Fitting an antibody to an arginine-rich site

A lone tryptophan, set in a helix near several arginines, marks this site on N-(5'-phosphoribosyl)anthranilate isomerase from Rhodobacterales. The binder was an antibody Fv. Every structure here was computed, and every verdict on binding was drawn from those models, not from experiment.

Target sequence, possibly one domain of the protein: MPLPLPAPDANLKSLPVGPFGPAPTNPGWAAALFDSRAARKGGILRRAVRDVDREIGRAAFLDEVRKRGFHCLECAGQFIIICNAGQIRIVC

Starting antibody: VH: EVQLVESGGGLVQPGGSLRLSCAASGFDIDDYWMHWVRQSPGKGLEWVARIYPSSGLTRYADSVKGRFTISADTSKNTAYLQMNSLRAEDTAIYYCSRSTDFSDTDLLYWGQGTLVTVSS VL: DIQMTQSPILLSASVGDRVTITCRASQDIRDDLAWYQQRTNGSPRLLIYSANTLQSGVPSRFSGSRSGTDFTLTISSLQPEDEADYYCQQQRQYPATFGAGTKVEIK

In silico complex, binder last:
């Protein structure tokens, strides 16, 4: 049996299968999040990575962030989304 | 001083309808997931529905799909649960709850609850 | 749906005792579990999220742990105000199911 090549990114890694596996993505979940008043004002949002994975998937979520010119950091199981295009500088 | 105040509970016959309200203060519901969770002696705590008010994006428990509708009016800072085709098993205290600012399932603030009794 | 089996149903203990409540998930939920307290005539109160993270304002005598699909809430030294019902909730997938609860009574 030949070594399996990874199909597009997700097929050999952590994709859940079975009863709690990939739920139908919640269409427009990221767009809904970014339509909030806090996001429209260019604010900073936090979201649990588990919620992102469940509702839209990591890759699709990051594409939605990228399309808007926002910034995204990951820390301690949370995404931190800066809903503006301001320059980022890590100060400590 | 986040507060959630449910109202609209009462006695209703099977097949009837009822609309619950959740008036929020101390925060803007547009920025949070809002939930309804019910509690009964027979089934304990049971998640019912959620909404993201800015977009109207919703989810429902299978037991209430097609009968219940969660909605929100951000101008009134109020969430609602329209309950139709009520059954005896819908009898419960209904709580409104708000998530934390970083997750949709960690239910941080809860109202006092409103009692719905479905009985002949 | 993911079932959450909580034990014991009832626990009687004295002030100062170490109290342990267990919740078992019917499948892997990673760390996606919360614990709630509900006092008589009160609403649920979030104590712990992500299995072991203490919510702000919750006394440090409360702690949570996970071993596989078994989750434990511990009260290191029971206080009179801890008399309540305690519920776990899985947060891995919808519906976000709760355990049946554990009533903690003070002797």

Numbering is sequential along each chain. Antibody residues are labelled heavy or light, and unlabelled residues belong to the target.

In the starting model, heavy W33 rested against the tryptophan, W29. Aspartates in CDR-H1 and CDR-H3 formed salt bridges with R37, R46, R50 and R54, while heavy R50 and heavy R59 paired with E55. Each candidate was made from the best design so far, called the parent, and compared with it.

1. Heavy S55->D + heavy F102->T was predicted to weaken binding greatly. In the parent, heavy S55 in CDR-H2 lay against A32, while heavy F102 in CDR-H3 leaned on R46 and Q78 and shared a backbone hydrogen bond with A48. The candidate could not be placed reliably. Losing the broad ring or putting a charge beside alanine may have been responsible.

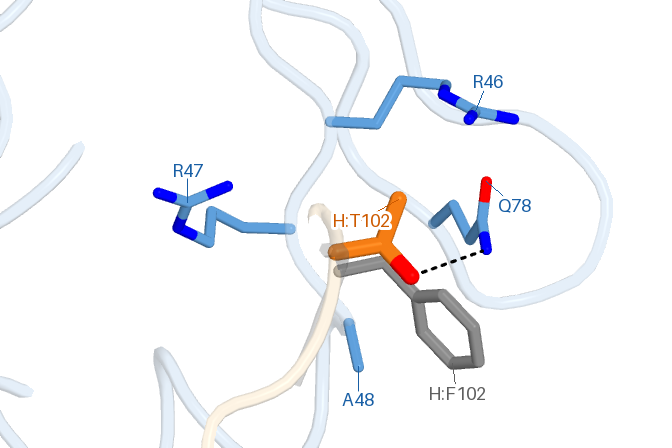
Heavy F102->T beside target R46, R47, A48 and Q78, with the old side chain gray, the new one orange and target residues blue. Here and below, any dashes link polar atoms that lie close in one sampled model; the discussion ignores those that don't recur across predictions.

2. Heavy Y52->S + light D32->L was predicted to bind worse. Heavy Y52 in CDR-H2 had covered A32, L33 and S36 and hydrogen-bonded to R47, and light D32 in CDR-L1 had formed a salt bridge with R50. The new arrangement was uncertain, but serine cannot fill a tyrosine's space, and leucine cannot balance an arginine's charge.

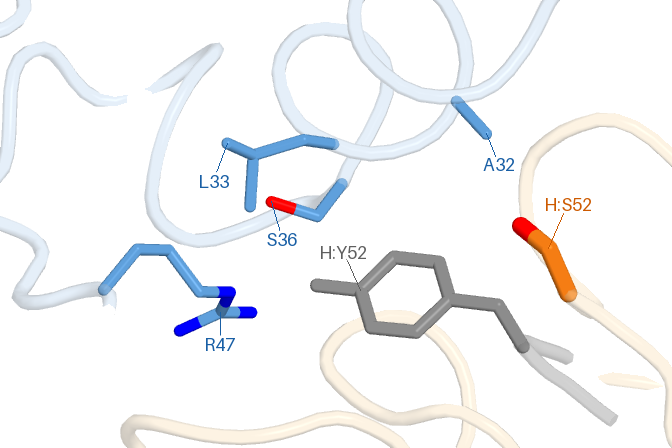
Heavy Y52->S with target A32, L33, S36 and R47.

3. With heavy D28->T + heavy D31->E, the modelled interface improved, and this candidate became the parent. Both positions lie in CDR-H1. Heavy T28 gave up a salt bridge to R37. However, where heavy D31 had hydrogen-bonded to the A38 backbone, the longer glutamate lay along S36 and R37, engaging both the backbone and the charge of R37. Heavy D30 also traded its earlier R37 contacts for a salt bridge. The extra reach plausibly helped, though neither substitution was tested alone.

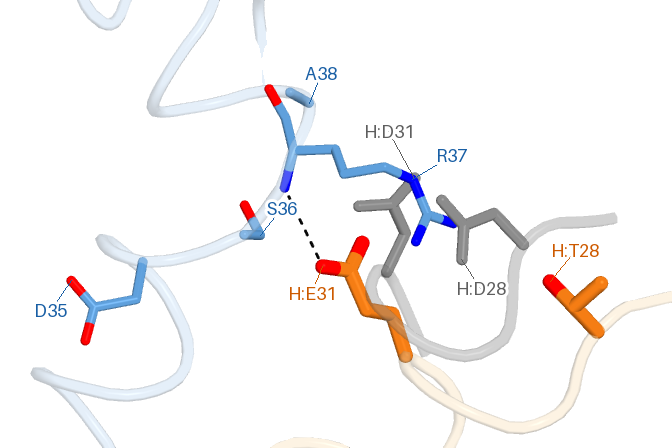
Heavy D31->E + heavy D28->T near target D35, S36, R37 and A38.

4. Heavy R59->D + light Y94->S was predicted to be very harmful. Heavy R59 in CDR-H2 had paired with E55, and light Y94 in CDR-L3 had rested on R54. Neither replacement kept a stable contact, and heavy W33 also came away from W29. A reversed charge and a missing ring probably left this helical patch poorly supported.

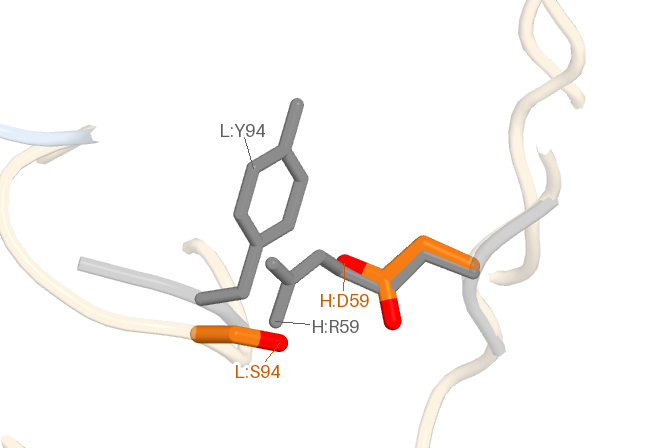
Light Y94->S + heavy R59->D, with the parent overlaid on the new pose and no target residue near enough to draw.

5. Heavy Y52->L + light Q91->Y was predicted to impair binding severely. Heavy Y52 had sat against A32, while light Q91 in CDR-L3 had lain against R50 and hydrogen-bonded through its backbone to R54. No dependable pose emerged, so crowding by the new tyrosine and a poor fit by leucine remained only possibilities.

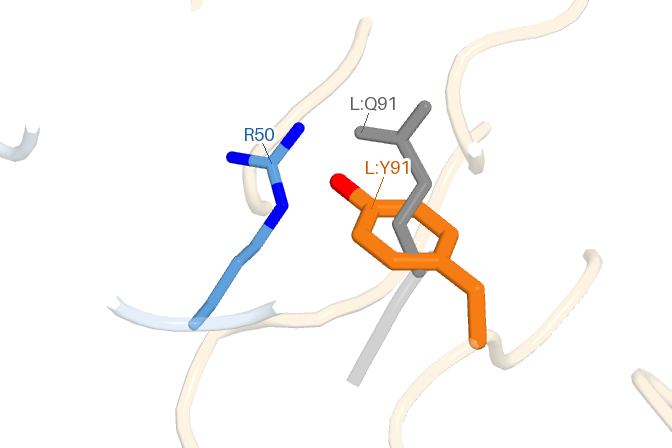
Light Q91->Y beside target R50.

6. Heavy E31->Y + light Q91->Y was predicted to bind far worse. The pair removed an acid that held R37 and again put a bulky ring where glutamine had met R50. The model gave no trustworthy placement. Both candidates carrying light Y91 fared badly, but each had another substitution that could explain the loss.

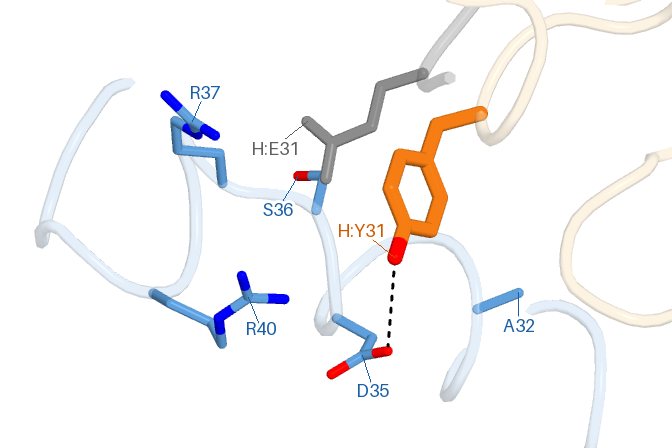
Heavy E31->Y among target A32, D35, S36, R37 and R40.

7. Heavy S55->A + light Q93->R was predicted to strengthen binding, and both were carried forward. Before and after, heavy position 55 only grazed A32, and light position 93 in CDR-L3 only grazed R54. A small nonpolar side chain is a reasonable neighbour for alanine, but the contacts did not explain the gain.

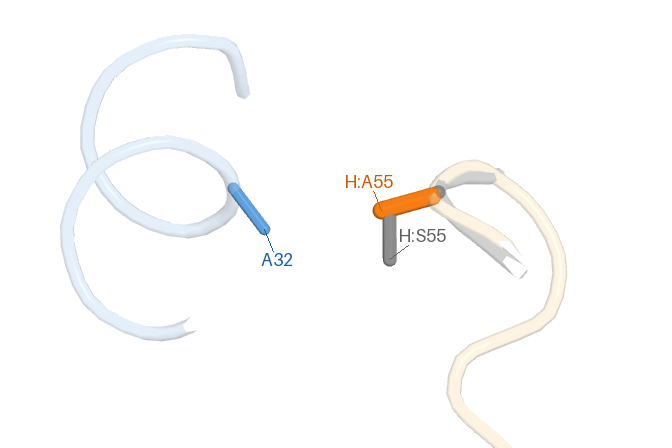
Heavy S55->A next to target A32.

8. The modelled interface deteriorated with heavy R50->K + heavy F102->N. In CDR-H2, lysine preserved the salt bridge to E55 and stayed near the like-charged R54. Heavy N102 still lay against R46 and Q78, but its backbone hydrogen bond went to Q78 instead of A48. That switch may have loosened CDR-H3 from the target strand, although the lysine could also have contributed.

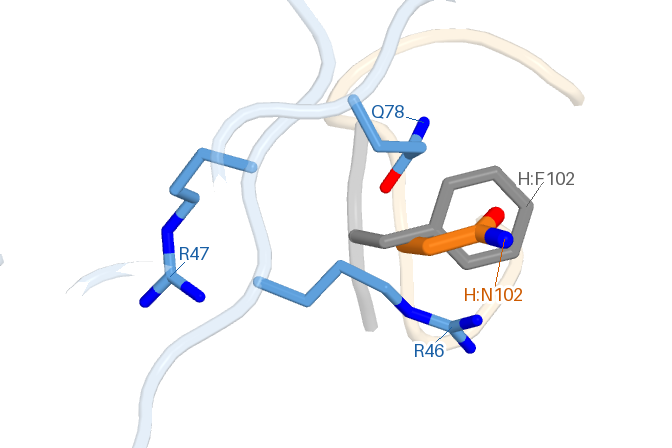
Heavy F102->N with target R46, R47 and Q78.

9. Heavy F102->Y + heavy S103->H was predicted to weaken binding sharply. Tyrosine kept the contact with R46 but lost Q78 and the backbone bond to A48. Histidine pressed against A48 and R50, which serine had only brushed. The antibody shifted, and heavy E31 lost its hydrogen bond to the R37 backbone. This stretch of CDR-H3 seemed to have little room for added bulk.

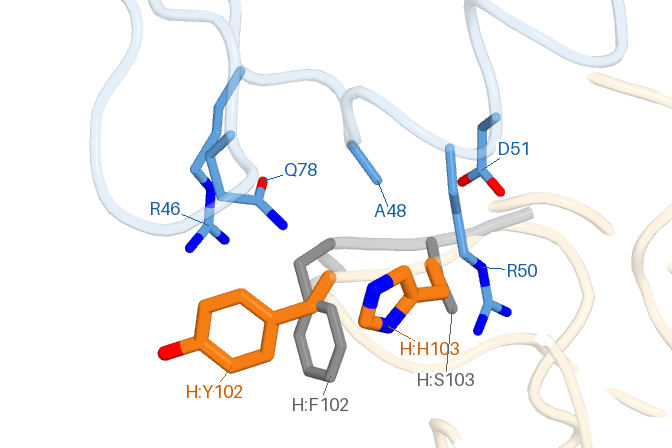
Heavy F102->Y + heavy S103->H near target R46, A48, R50, D51 and Q78, with the parent overlaid on the new pose.

10. Heavy Y52->M + heavy F102->E was predicted to be highly harmful. Methionine lost the tyrosine's contact with A32, and glutamate merely skimmed R46, A48, D51 and Q78. The pose moved, and heavy E31 lost its salt bridge to R37. An acid might look attractive near R46, yet no bridge formed there, suggesting that the flat phenyl ring was the better partner.

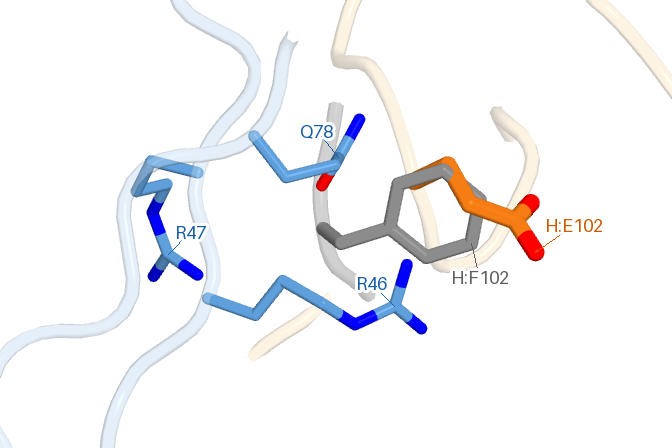
Heavy F102->E beside target R46, R47 and Q78.

11. Heavy E31->R + heavy S103->I was predicted to bind much worse. The first substitution put a positive charge where glutamate had paired with R37. The second put a branched, greasy group where serine had fitted close to A48, R50 and D51. Repulsion and crowding were both plausible, but the pose was too uncertain to show either.

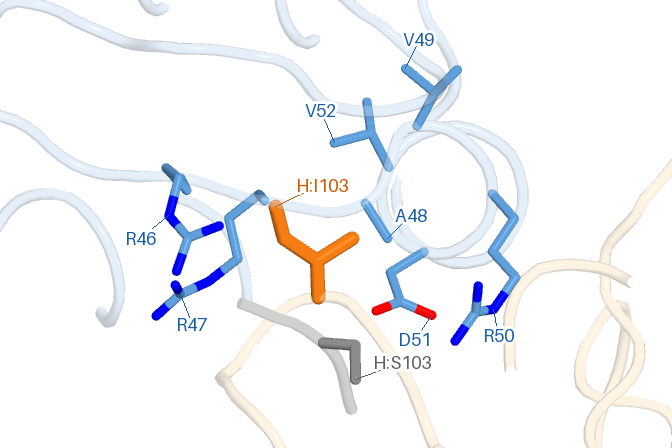
Heavy S103->I overlaid on the parent's pose, with target R46, R47, A48, V49, R50, D51 and V52.

12. With heavy E31->Q + light R92->W, the modelled interface deteriorated greatly. Glutamine retained the fit against S36 and R37 and the hydrogen bond to the R37 backbone, but could not form the salt bridge. In CDR-L3, light R92 had brushed D53 and R54, and tryptophan brushed only R54. Light D32 gained a salt bridge to R50. The result suggested that charge mattered at heavy position 31, though the tryptophan may have shared the blame.

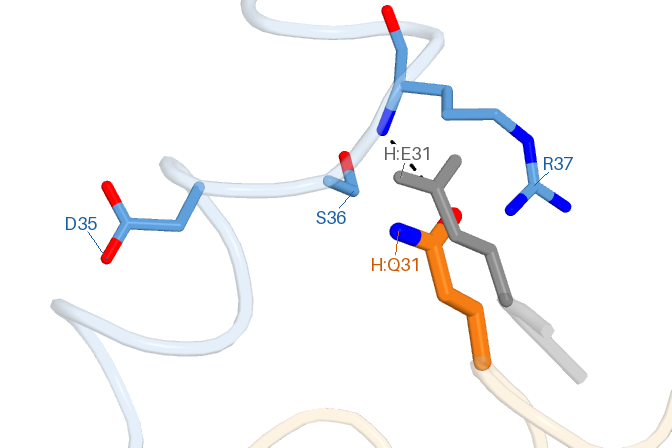
Heavy E31->Q with target D35, S36 and R37.

13. Heavy E31->F + heavy S103->F was predicted to impair binding drastically. One ring replaced the glutamate that gripped R37, and the other replaced a small serine near R50 and D51. No reliable complex was obtained. Large nonpolar groups were probably ill suited to these charged surroundings.

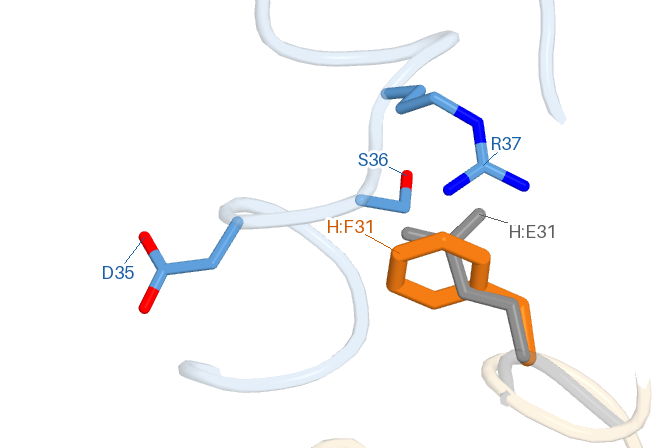
Heavy E31->F overlaid on the parent's pose, beside target D35, S36 and R37.

14. Heavy R59->E + light R93->E was predicted to be harmful. The salt bridge from heavy R59 to E55 gave way to two neighbouring negative charges, while light position 93 remained in marginal contact with R54. As in candidate 4, an acid at heavy position 59 accompanied a loss, so the local partner seemed to matter more than the site's many arginines.

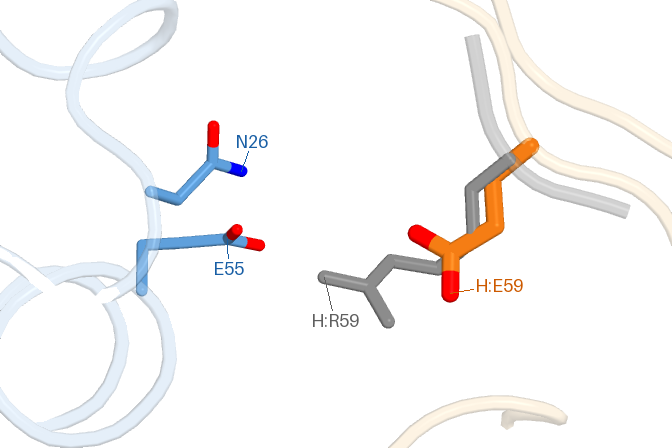
Heavy R59->E near target N26 and E55.

15. Heavy T28->D + heavy D30->N was predicted to weaken binding greatly. Heavy T28 had grazed R37, and restoring aspartate did not restore the original salt bridge. Neutral heavy N30 lost its own bridge to R37, leaving neither position in lasting contact. That lost pairing was a likely cost, which a bridge gained between light D32 and R50 did not offset.

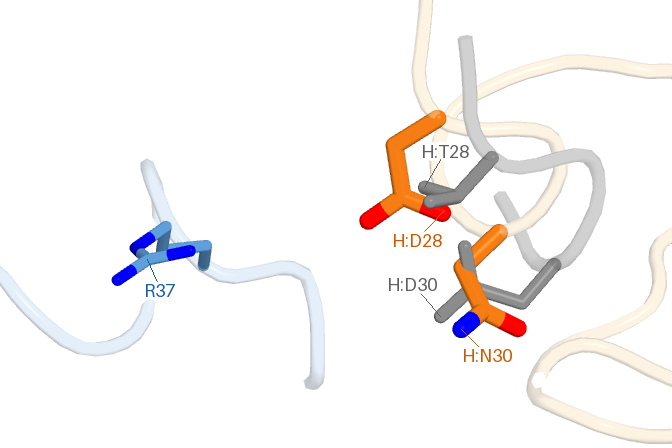
Heavy T28->D + heavy D30->N beside target R37.

16. Heavy R50->F + heavy D101->L was predicted to bind far worse. These nonpolar replacements erased salt bridges to E55 and R46, respectively, although heavy L101 in CDR-H3 kept its backbone hydrogen bond to R47. Heavy D104 also lost a hydrogen bond to W29. New packing elsewhere, including heavy W33 against R47, apparently could not replace the polar contacts.

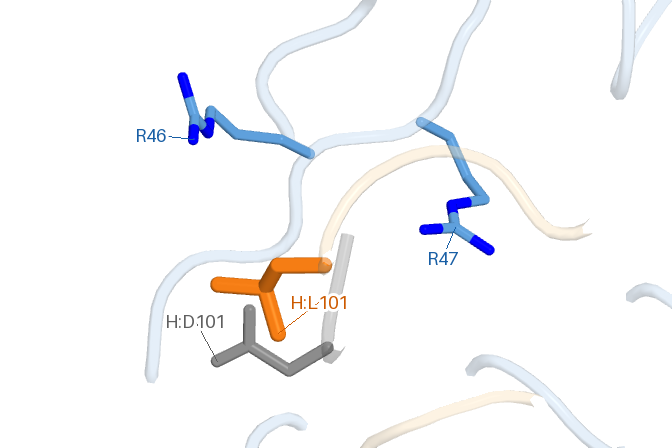
Heavy D101->L with target R46 and R47.

17. Heavy D30->S + heavy E31->D was predicted to impair binding. Serine made no lasting contact, and the shorter aspartate still reached S36 and the R37 backbone but formed no salt bridge. Both CDR-H1 bridges to R37 were gone, and the pose shifted. An acid at heavy position 31 seemed to need the length of glutamate.

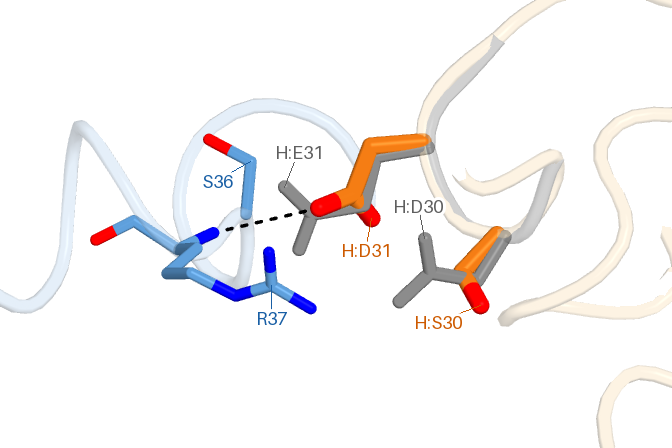
Heavy E31->D + heavy D30->S near target S36 and R37, with the parent overlaid on the new pose.

18. Light Q27->F + light A96->L was predicted to improve binding, and both were kept. In CDR-L1, glutamine had made no stable contact, whereas phenylalanine settled against P19 in a target loop. Light position 96 in CDR-L3 had no steady partner before or after, and light Q91 stopped packing against R50. Aromatic rings pair well with proline, which offered a likely explanation, though leucine may have helped indirectly.

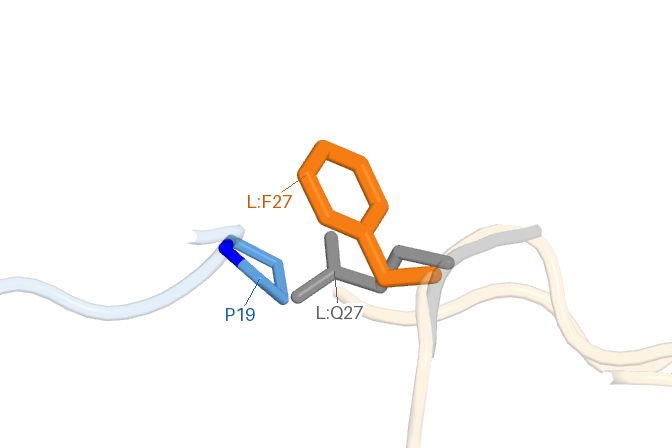
Light Q27->F beside target P19, with the parent overlaid on the new pose.

Candidate 18 was the best design overall, predicted to bind far better than the start, with a confidently modelled interface. It carried heavy D28->T + heavy D31->E + heavy S55->A + light Q27->F + light Q93->R + light A96->L.

Final antibody: VH: EVQLVESGGGLVQPGGSLRLSCAASGFTIDEYWMHWVRQSPGKGLEWVARIYPSAGLTRYADSVKGRFTISADTSKNTAYLQMNSLRAEDTAIYYCSRSTDFSDTDLLYWGQGTLVTVSS VL: DIQMTQSPILLSASVGDRVTITCRASFDIRDDLAWYQQRTNGSPRLLIYSANTLQSGVPSRFSGSRSGTDFTLTISSLQPEDEADYYCQQQRRYPLTFGAGTKVEIK

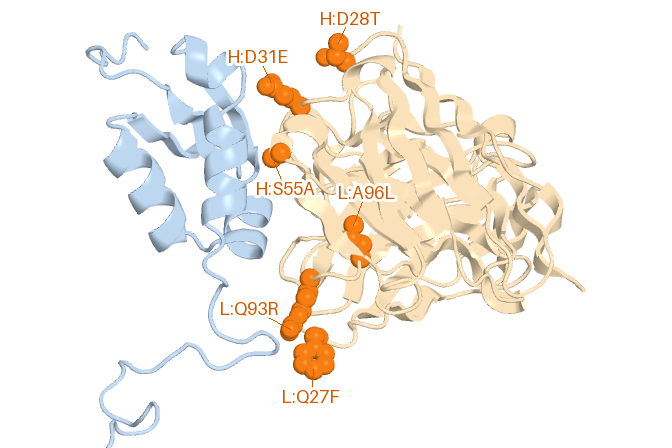
The whole final complex, with the target pale blue, the antibody pale orange and side chains that differ from the start as orange spheres.

Because substitutions came in pairs, the preferences of single positions are inferences. The predictions favored acids that could reach the target's arginines: heavy D30 and heavy E31 at R37, heavy D104 at R47 and R54, and heavy D106 at R50, though the last two were never varied. Near E55 they favored the opposite charge, with arginine retained at heavy positions 50 and 59.

Aromatic rings supplied much of the modelled packing, with heavy W33 on W29, heavy Y52 on A32, heavy F102 on R46, light Y94 on R54 and light F27 on P19. Light I2 and light R92 met the adjacent F20. Modest polar side chains suited the area around R50, where heavy S103 and light Q91 made hydrogen bonds.

The predictions argued against neutralizing heavy D30 or heavy E31, shortening the latter, placing an acid opposite E55, replacing heavy Y52 or heavy F102, and enlarging heavy S103 or light Q91. They favored keeping the matched charges and central rings intact while extending nonpolar contact toward the loop bearing P19.